# Side-chain requirements of a nanobody against a bacterial FHA domain-containing protein

A protein surface built from strands and loops poses a mixed chemical problem. Its nonpolar side chains lie among charged groups and exposed backbone, so a binder must displace water from the former without leaving the latter short of partners. The site examined here, on a bacterial FHA domain-containing protein, was of this kind, and the binder was a nanobody (VHH). All structures and binding effects were computed rather than measured.

Target sequence: MSTAAVMSSGFPGPDRRRHRVYVTRNTEYHFRDGFCVAVRDRRTGDFLRGHLALRRRIHGGLKFYLNGAIVPNPGDPQPGEALYFAYEGRDLVTSPLERVDRPEKVLVESYPPLS

Starting nanobody: DVQLVESGGGLVQPGGSLRLSCAASGRTGSILIMGWFRQAPGKEREFIGAIDVFDGRTYYALSEKGRFTISRDNSKNTLYLQMNSLRPEDTAVYYCAAVTGGPRLRRGWAYWGQGTLVTVSS

Here is the predicted structure of the unmutated complex.
């Protein structure tokens, strides 16, 4: 059992818990409060502007099996499941999720504007 | 809704080749994955492979390697199955199927064509 002592100034700082990064094979999908705010190419480190996932929420995961079975997960996607984004008939399925990370504050501050 | 129509089936000699097509129409913007299945007489339906629509990634059944190739023409919403080195055991009705987003997602392969017959015989 762990007991955590919280050392803080008594004022809320930036809440990094509001930010998540969903990492797929070639792409990082950066979220704030459940909405995709940045997409980053893992190979180049560049943020991709105009990506279809921007401003979308994840609508679940999708597990595809080589026997042809497809199993949707309506909850938070797990490693090995593709991310599923839906918006007015412009749906997107990604490569399988590898992991979910918390981004460093400095990276969050570098996100390009959504415009 | 989505409609799928297969074509290209027929009679072919062992060792021959055949290309099947599947034309998608209707609400095709909701399609996430298209795939091929087959069903030989007296056997269960068998998955062959699939392609995701967004980035063209292909998936093949473990048993189907080297002889069959799946591709898609994005501009025509048409899925293809290239079959080479055909054997009598490949005789089956070949079906095109689609997975769509939205409420039908949990049904998986919710849309099916009527199938096209491939007969491989000497």

Residues were numbered sequentially along each chain, not by an antibody scheme. Each variant was compared with the template, meaning the best design up to that round.

## 1. G101P+R106K

The G101P+R106K change in CDR3 greatly decreased predicted affinity. In the template, Gly101 had only grazed target Tyr84 and Asp91, and Arg106 target Pro72. The variant could not be placed reliably, and such light contacts did not explain the loss. Proline may have restricted the loop backbone, but its effect was not isolated.

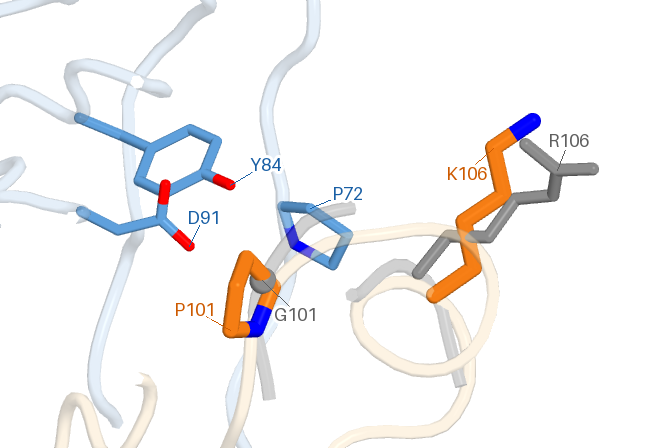
G101P+R106K beside target Pro72, Tyr84 and Asp91, with old side chains in gray, new ones in orange and target residues in blue. Dashes in these pictures mark polar contacts in a single prediction; only those that persist from model to model count as bonds in the text.

## 2. Y59W+W109Q

Engineered into the template, Y59W+W109Q severely loosened modelled binding. Tyr59 in CDR2 had rested on target Phe64, while Trp109 in CDR3 had covered target Phe64 and Ile70 and hydrogen-bonded to the Gly68 backbone. No dependable pose remained. Crowding by the larger ring at 59 or lost nonpolar surface at 109 could have been responsible.

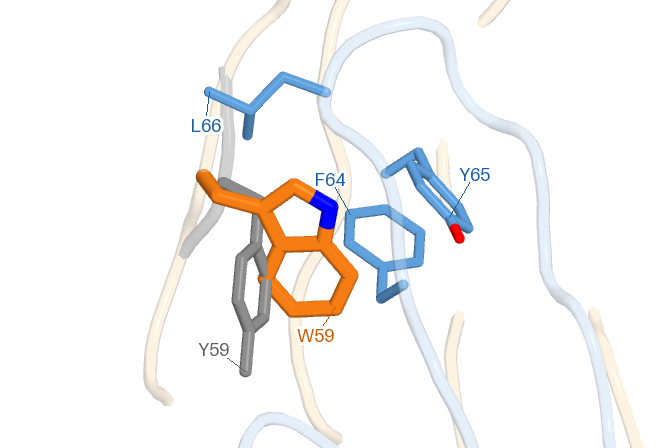
Y59W, overlaid on the template pose, with target Phe64, Tyr65 and Leu66.

## 3. I33V

Variant I33V had lower predicted affinity than the template. Ile33 in CDR1 had made only glancing contact with target Phe64 and Ile70, yet the variant lacked a convincing pose. Removing one methylene group may have thinned the packing in this particular template, although the contacts offered little explanation.

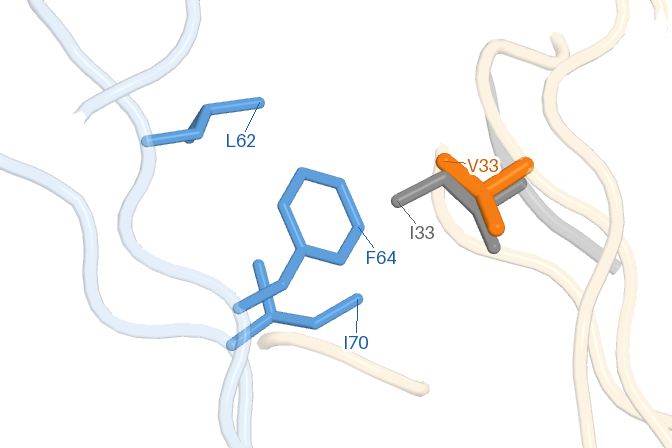
I33V with target Leu62, Phe64 and Ile70.

## 4. A50F+W109F

When modelled, A50F+W109F came out far behind the template. Ala50 in CDR2 had lain against target Phe64, which binder Trp109 also contacted, and the variant had no reliable placement. Phenylalanine may have been too bulky at 50, while at 109 it lacked the indole NH that could bond to the target Gly68 backbone. The two effects were not separable.

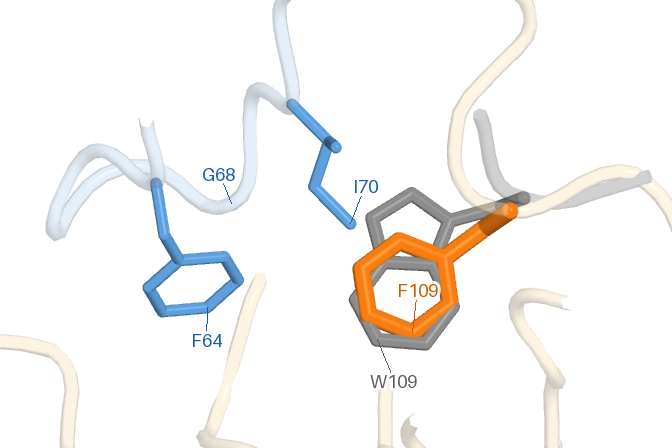
W109F, superimposed on the template pose, with target Phe64, Gly68 and Ile70.

## 5. G102K

Within CDR3, G102K sharply decreased computed affinity. The Gly102 backbone had formed a hydrogen bond to target Tyr84, whereas the lysine variant yielded no trustworthy pose. Glycine permits close approach and unusual backbone angles, either of which a long, charged side chain could have prevented.

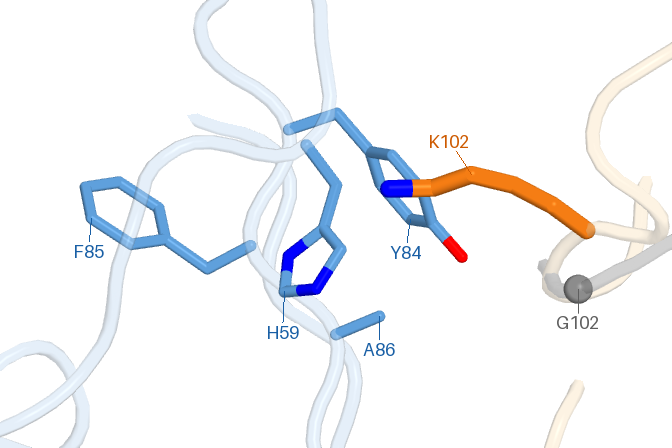
G102K, laid onto the template pose, with target His59, Tyr84, Phe85 and Ala86.

## 6. S30N

Introduced into the template, S30N roughly preserved predicted binding. Ser30 in CDR1 had brushed target Gly89, and asparagine settled more fully against it. The closer contact with this loop apparently added little, and the mutation was not carried forward.

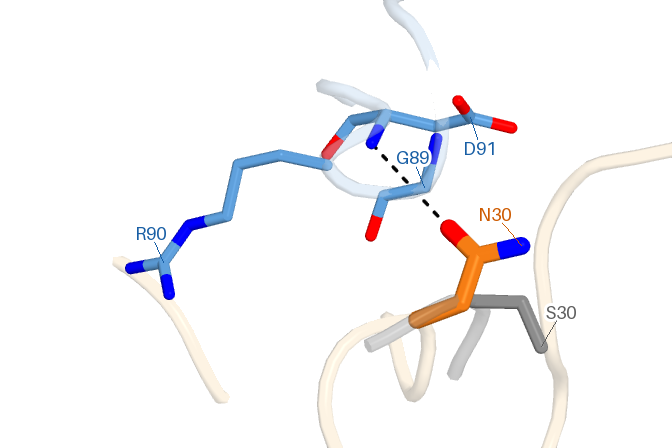
S30N near target Gly89, Arg90 and Asp91.

## 7. L32I+V99D

Predicted affinity was far lower for L32I+V99D than for the template. Leu32 in CDR1 had packed against target Tyr84, Asp91 and Val93, and Val99 in CDR3 against target Ile70. No credible pose emerged. Aspartate beside a hydrocarbon side chain would be costly to desolvate, although the altered branching at 32 may also have contributed.

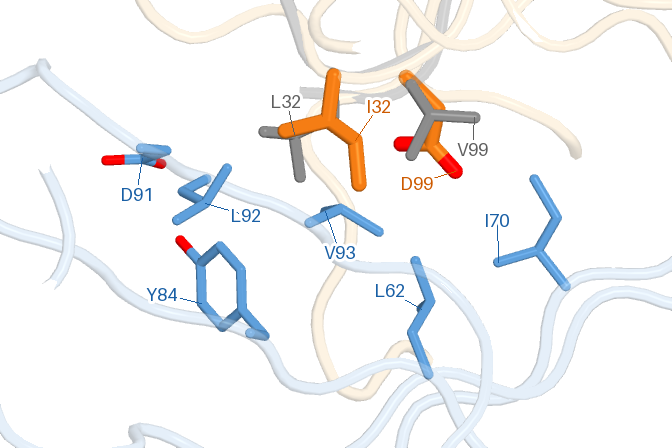
L32I+V99D, overlaid on the template pose, with target Leu62, Ile70, Tyr84, Asp91, Leu92 and Val93.

## 8. G29F+D52I

In the predictions, G29F+D52I came out ahead of the template. Asp52 in CDR2 had lacked a steady partner, whereas isoleucine reached target Phe64, Val93 and Thr94. In CDR1, Phe29 rested on target Gly89, which glycine had only skimmed. Elsewhere, binder Asp55 gained a hydrogen bond to target Ser95, and binder Tyr59 met target Pro96.

Replacing a carboxylate with hydrocarbon beside a largely nonpolar patch was a plausible source of the gain, but neither mutation was examined alone. Both passed into the new template.

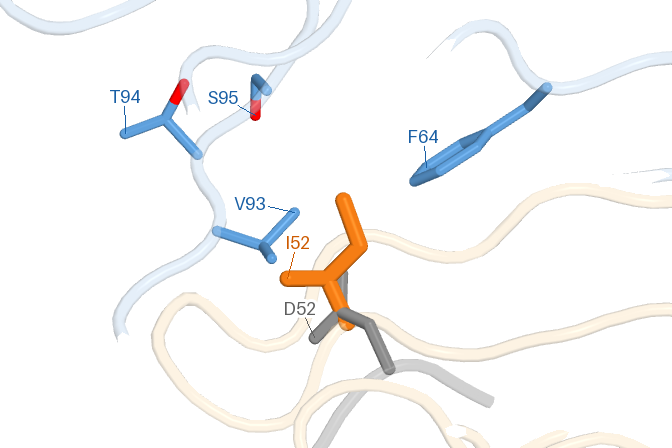
D52I with target Phe64, Val93, Thr94 and Ser95.

## 9. L32H

The L32H change greatly reduced the nanobody's expected affinity. Leucine had fitted against target Tyr84, Asp91 and Val93, and with histidine the binder could not be positioned reliably. This single mutation suggested that a flat, polar ring was a poor substitute for aliphatic packing here.

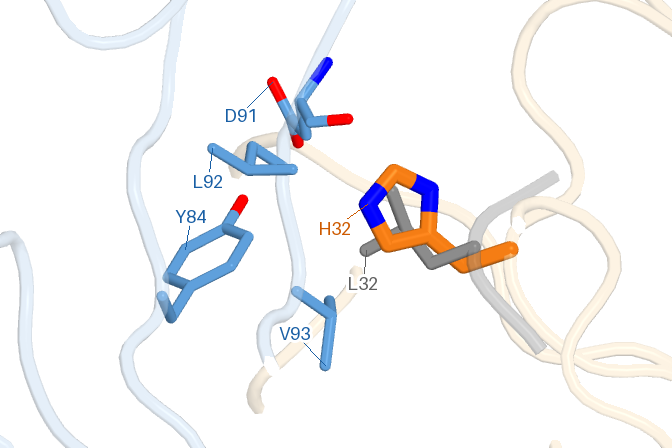
L32H among target Tyr84, Asp91, Leu92 and Val93.

## 10. F54R

Engineered into CDR2, F54R tightened predicted binding and was carried forward. Phe54 had contacted target His51 and Leu92. Arginine instead lay along target Leu52 and Arg90 and hydrogen-bonded to the backbone of Gly89 and Asp91. Its long stem and terminal donors apparently suited a loop offering both packing surface and carbonyl groups.

Binder Arg57 also gained backbone hydrogen bonds to target Val93 and Thr94, packed against the latter, and no longer sat near the like charge of target Arg25. These changes may have shared in the gain, despite loss of the contacts that binder Phe29 and Asp55 had acquired in round 8.

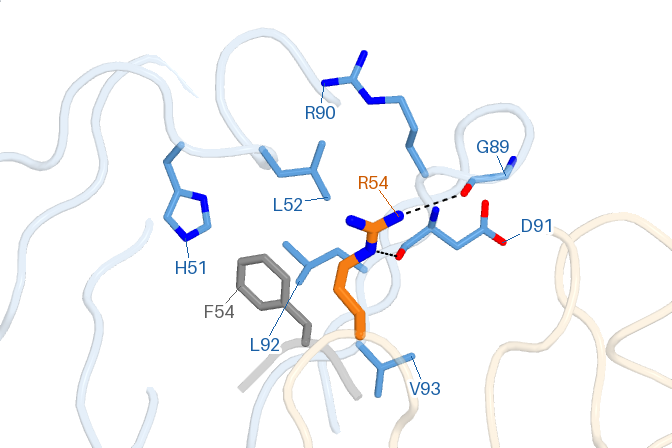
F54R with target His51, Leu52 and the stretch from Gly89 to Val93.

## 11. L105S

Variant L105S had far lower computed affinity than the template. Leu105 in CDR3 had nestled against target Leu62 and Tyr84, and the serine variant gave no secure pose. A short hydroxyl side chain probably could not cover these hydrophobic strand residues.

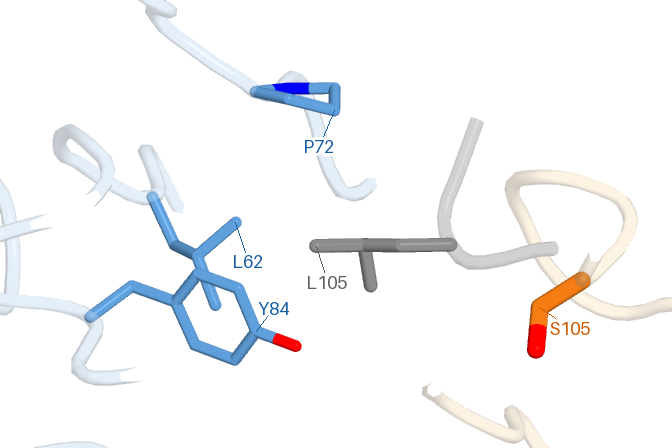
L105S, superimposed on the template pose, with target Leu62, Pro72 and Tyr84.

## 12. L105M

When modelled, L105M fell behind the template, though less severely than L105S. Methionine retained the contacts with target Leu62 and Tyr84, and binder Phe29 regained target Gly89, so the contacts alone did not explain the decline. Together, the two variants suggested that nonpolar bulk mattered at 105, and that branched leucine fitted better than a flexible, linear chain.

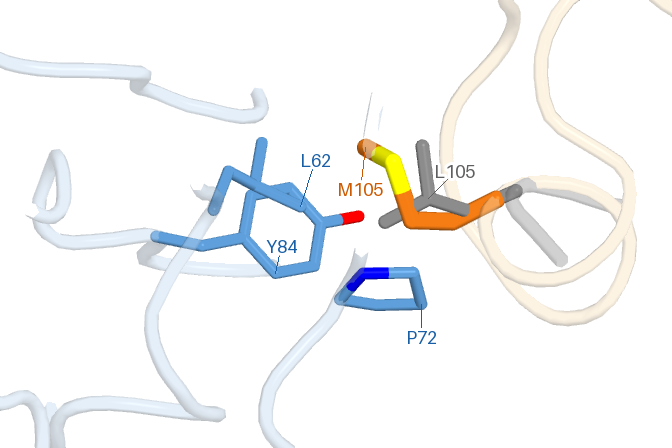
L105M beside target Leu62, Pro72 and Tyr84.

## 13. L32G+R57M

The L32G+R57M change strongly decreased predicted affinity. Leu32 had packed against target Tyr84 and Val93, whereas glycine scarcely reached Val93. Met57 exchanged arginine's backbone hydrogen bonds, and its packing against target Thr94 and Ser95, for contact with target Pro96.

The pose shifted, bringing binder Phe29 onto target Gly89 and Arg90, and binder Ile33 onto target Val93, without making up the loss. Damage from removing Leu32 would agree with round 9, but a contribution from Met57 could not be excluded.

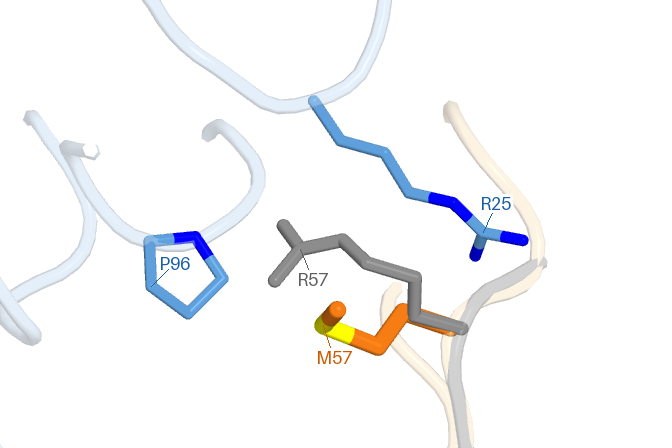
R57M with target Arg25 and Pro96, the earlier binder being laid onto the new pose.

## 14. R54W+R57A

Built into the template, R54W+R57A tightened modelled binding, and both mutations were retained. Trp54 lay against target His51 and Leu92, Ala57 only grazed target Ser95, and the hydrogen bonds of both arginines disappeared. Meanwhile, binder Ile52 gained packing against target Thr94, and binder Asp55 bonded to both the backbone and side chain of target Ser95.

A broad aromatic face at 54 and a small residue at 57 may have let CDR2 seat more closely, with less charge to desolvate. Their separate contributions remained unknown.

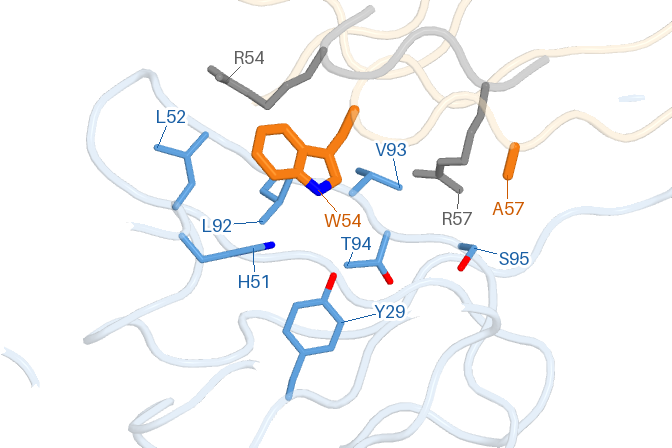
R54W+R57A with target Tyr29, His51, Leu52 and the stretch from Leu92 to Ser95.

## 15. W54S+W109V

Expected affinity was much lower for W54S+W109V than for the template. Ser54 traded packing against target His51 and Leu92 for a hydrogen bond to the Val93 backbone. Val109 kept neither tryptophan's bond to target Gly68 nor its contact with Ile70. Binder Phe37 now met target Gly68, while binder Asp55 lost its bond to the target Ser95 backbone. The combined loss of two large rings probably outweighed the new contacts.

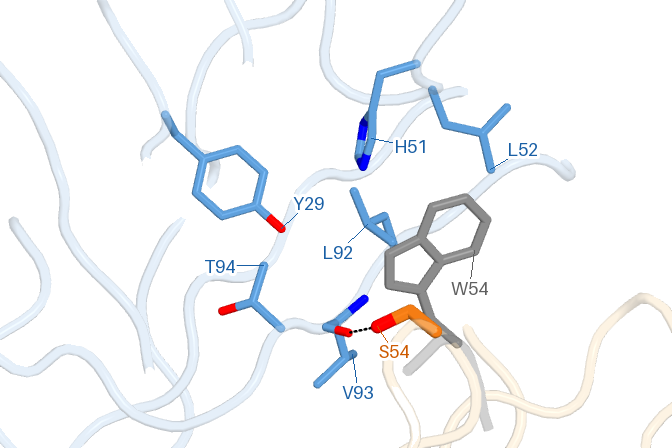
W54S with target Tyr29, His51, Leu52, Leu92, Val93 and Thr94.

## 16. W54F+A57G

In the calculations, W54F+A57G came out about level with the template, which was kept. Phe54 maintained contact with target His51 and Leu92 and added target Leu52, while Gly57, like alanine, merely brushed target Ser95. The site appeared to accept either pairing of an aromatic ring with a small residue.

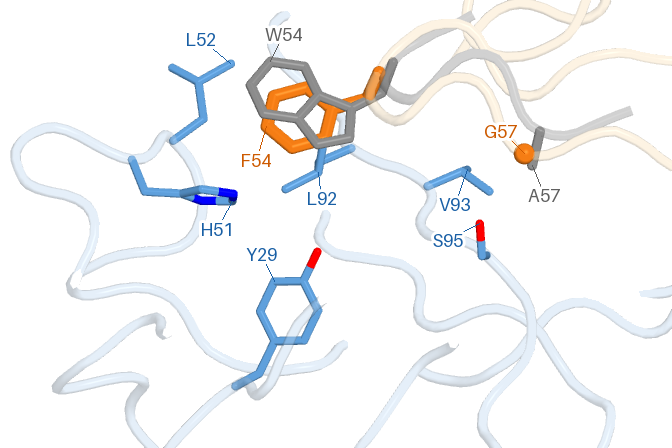
W54F+A57G near target Tyr29, His51, Leu52, Leu92, Val93 and Ser95.

## 17. I33V+W54F

The I33V+W54F change left predicted affinity essentially unaltered and was not adopted. Val33 packed against target Phe64 as isoleucine had, and Phe54 again added target Leu52 to His51 and Leu92. The contrast with round 3 suggested that the cost of I33V depended on its surroundings, perhaps because binder Ile52 now also covered target Phe64.

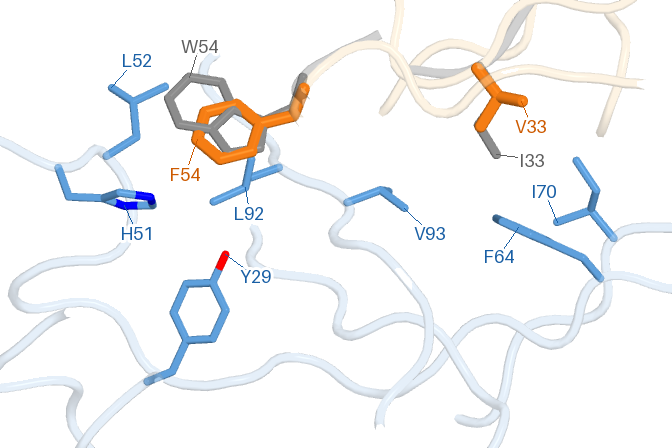
I33V+W54F with target Tyr29, His51, Leu52, Phe64, Ile70, Leu92 and Val93.

## The preferred design and the demands of the site

The best design overall was that of round 14, which differed from the start by G29F+D52I+F54W+R57A. It ranked far above the start in predicted binding, and its interface was modelled with moderate confidence.

Final nanobody: DVQLVESGGGLVQPGGSLRLSCAASGRTFSILIMGWFRQAPGKEREFIGAIIVWDGATYYALSEKGRFTISRDNSKNTLYLQMNSLRPEDTAVYYCAAVTGGPRLRRGWAYWGQGTLVTVSS

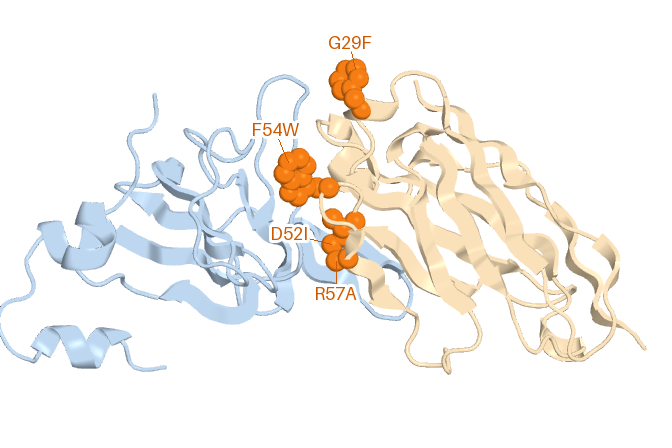
The final complex, with the target in pale blue, the binder in pale orange and side chains that differ from the start as orange spheres.

The predictions favored broad nonpolar coverage of the target's strands and adjoining loops. Binder Ile33, Ile52 and Tyr59 converged on target Phe64, while framework Phe47 and Leu62 met the target turn around Leu66. Single mutations gave the clearest support for keeping binder Leu32 against target Val93, binder Leu105 against target Leu62 and Tyr84, and binder Gly102, whose backbone bonded to target Tyr84 and Asp91. Binder Trp109, which engaged target Gly68 and Ile70, also appeared important, although it was only ever replaced alongside another mutation.

In CDR2, the favored combination was an aliphatic side chain at 52, an aromatic ring at 54 against target His51 and Leu92, and a small residue at 57, with Asp55 bonding to target Ser95. The predictions argued against shrinking the nonpolar anchors or making them polar, against lysine in place of Gly102, and against assuming that extra hydrogen bonds would repay lost packing.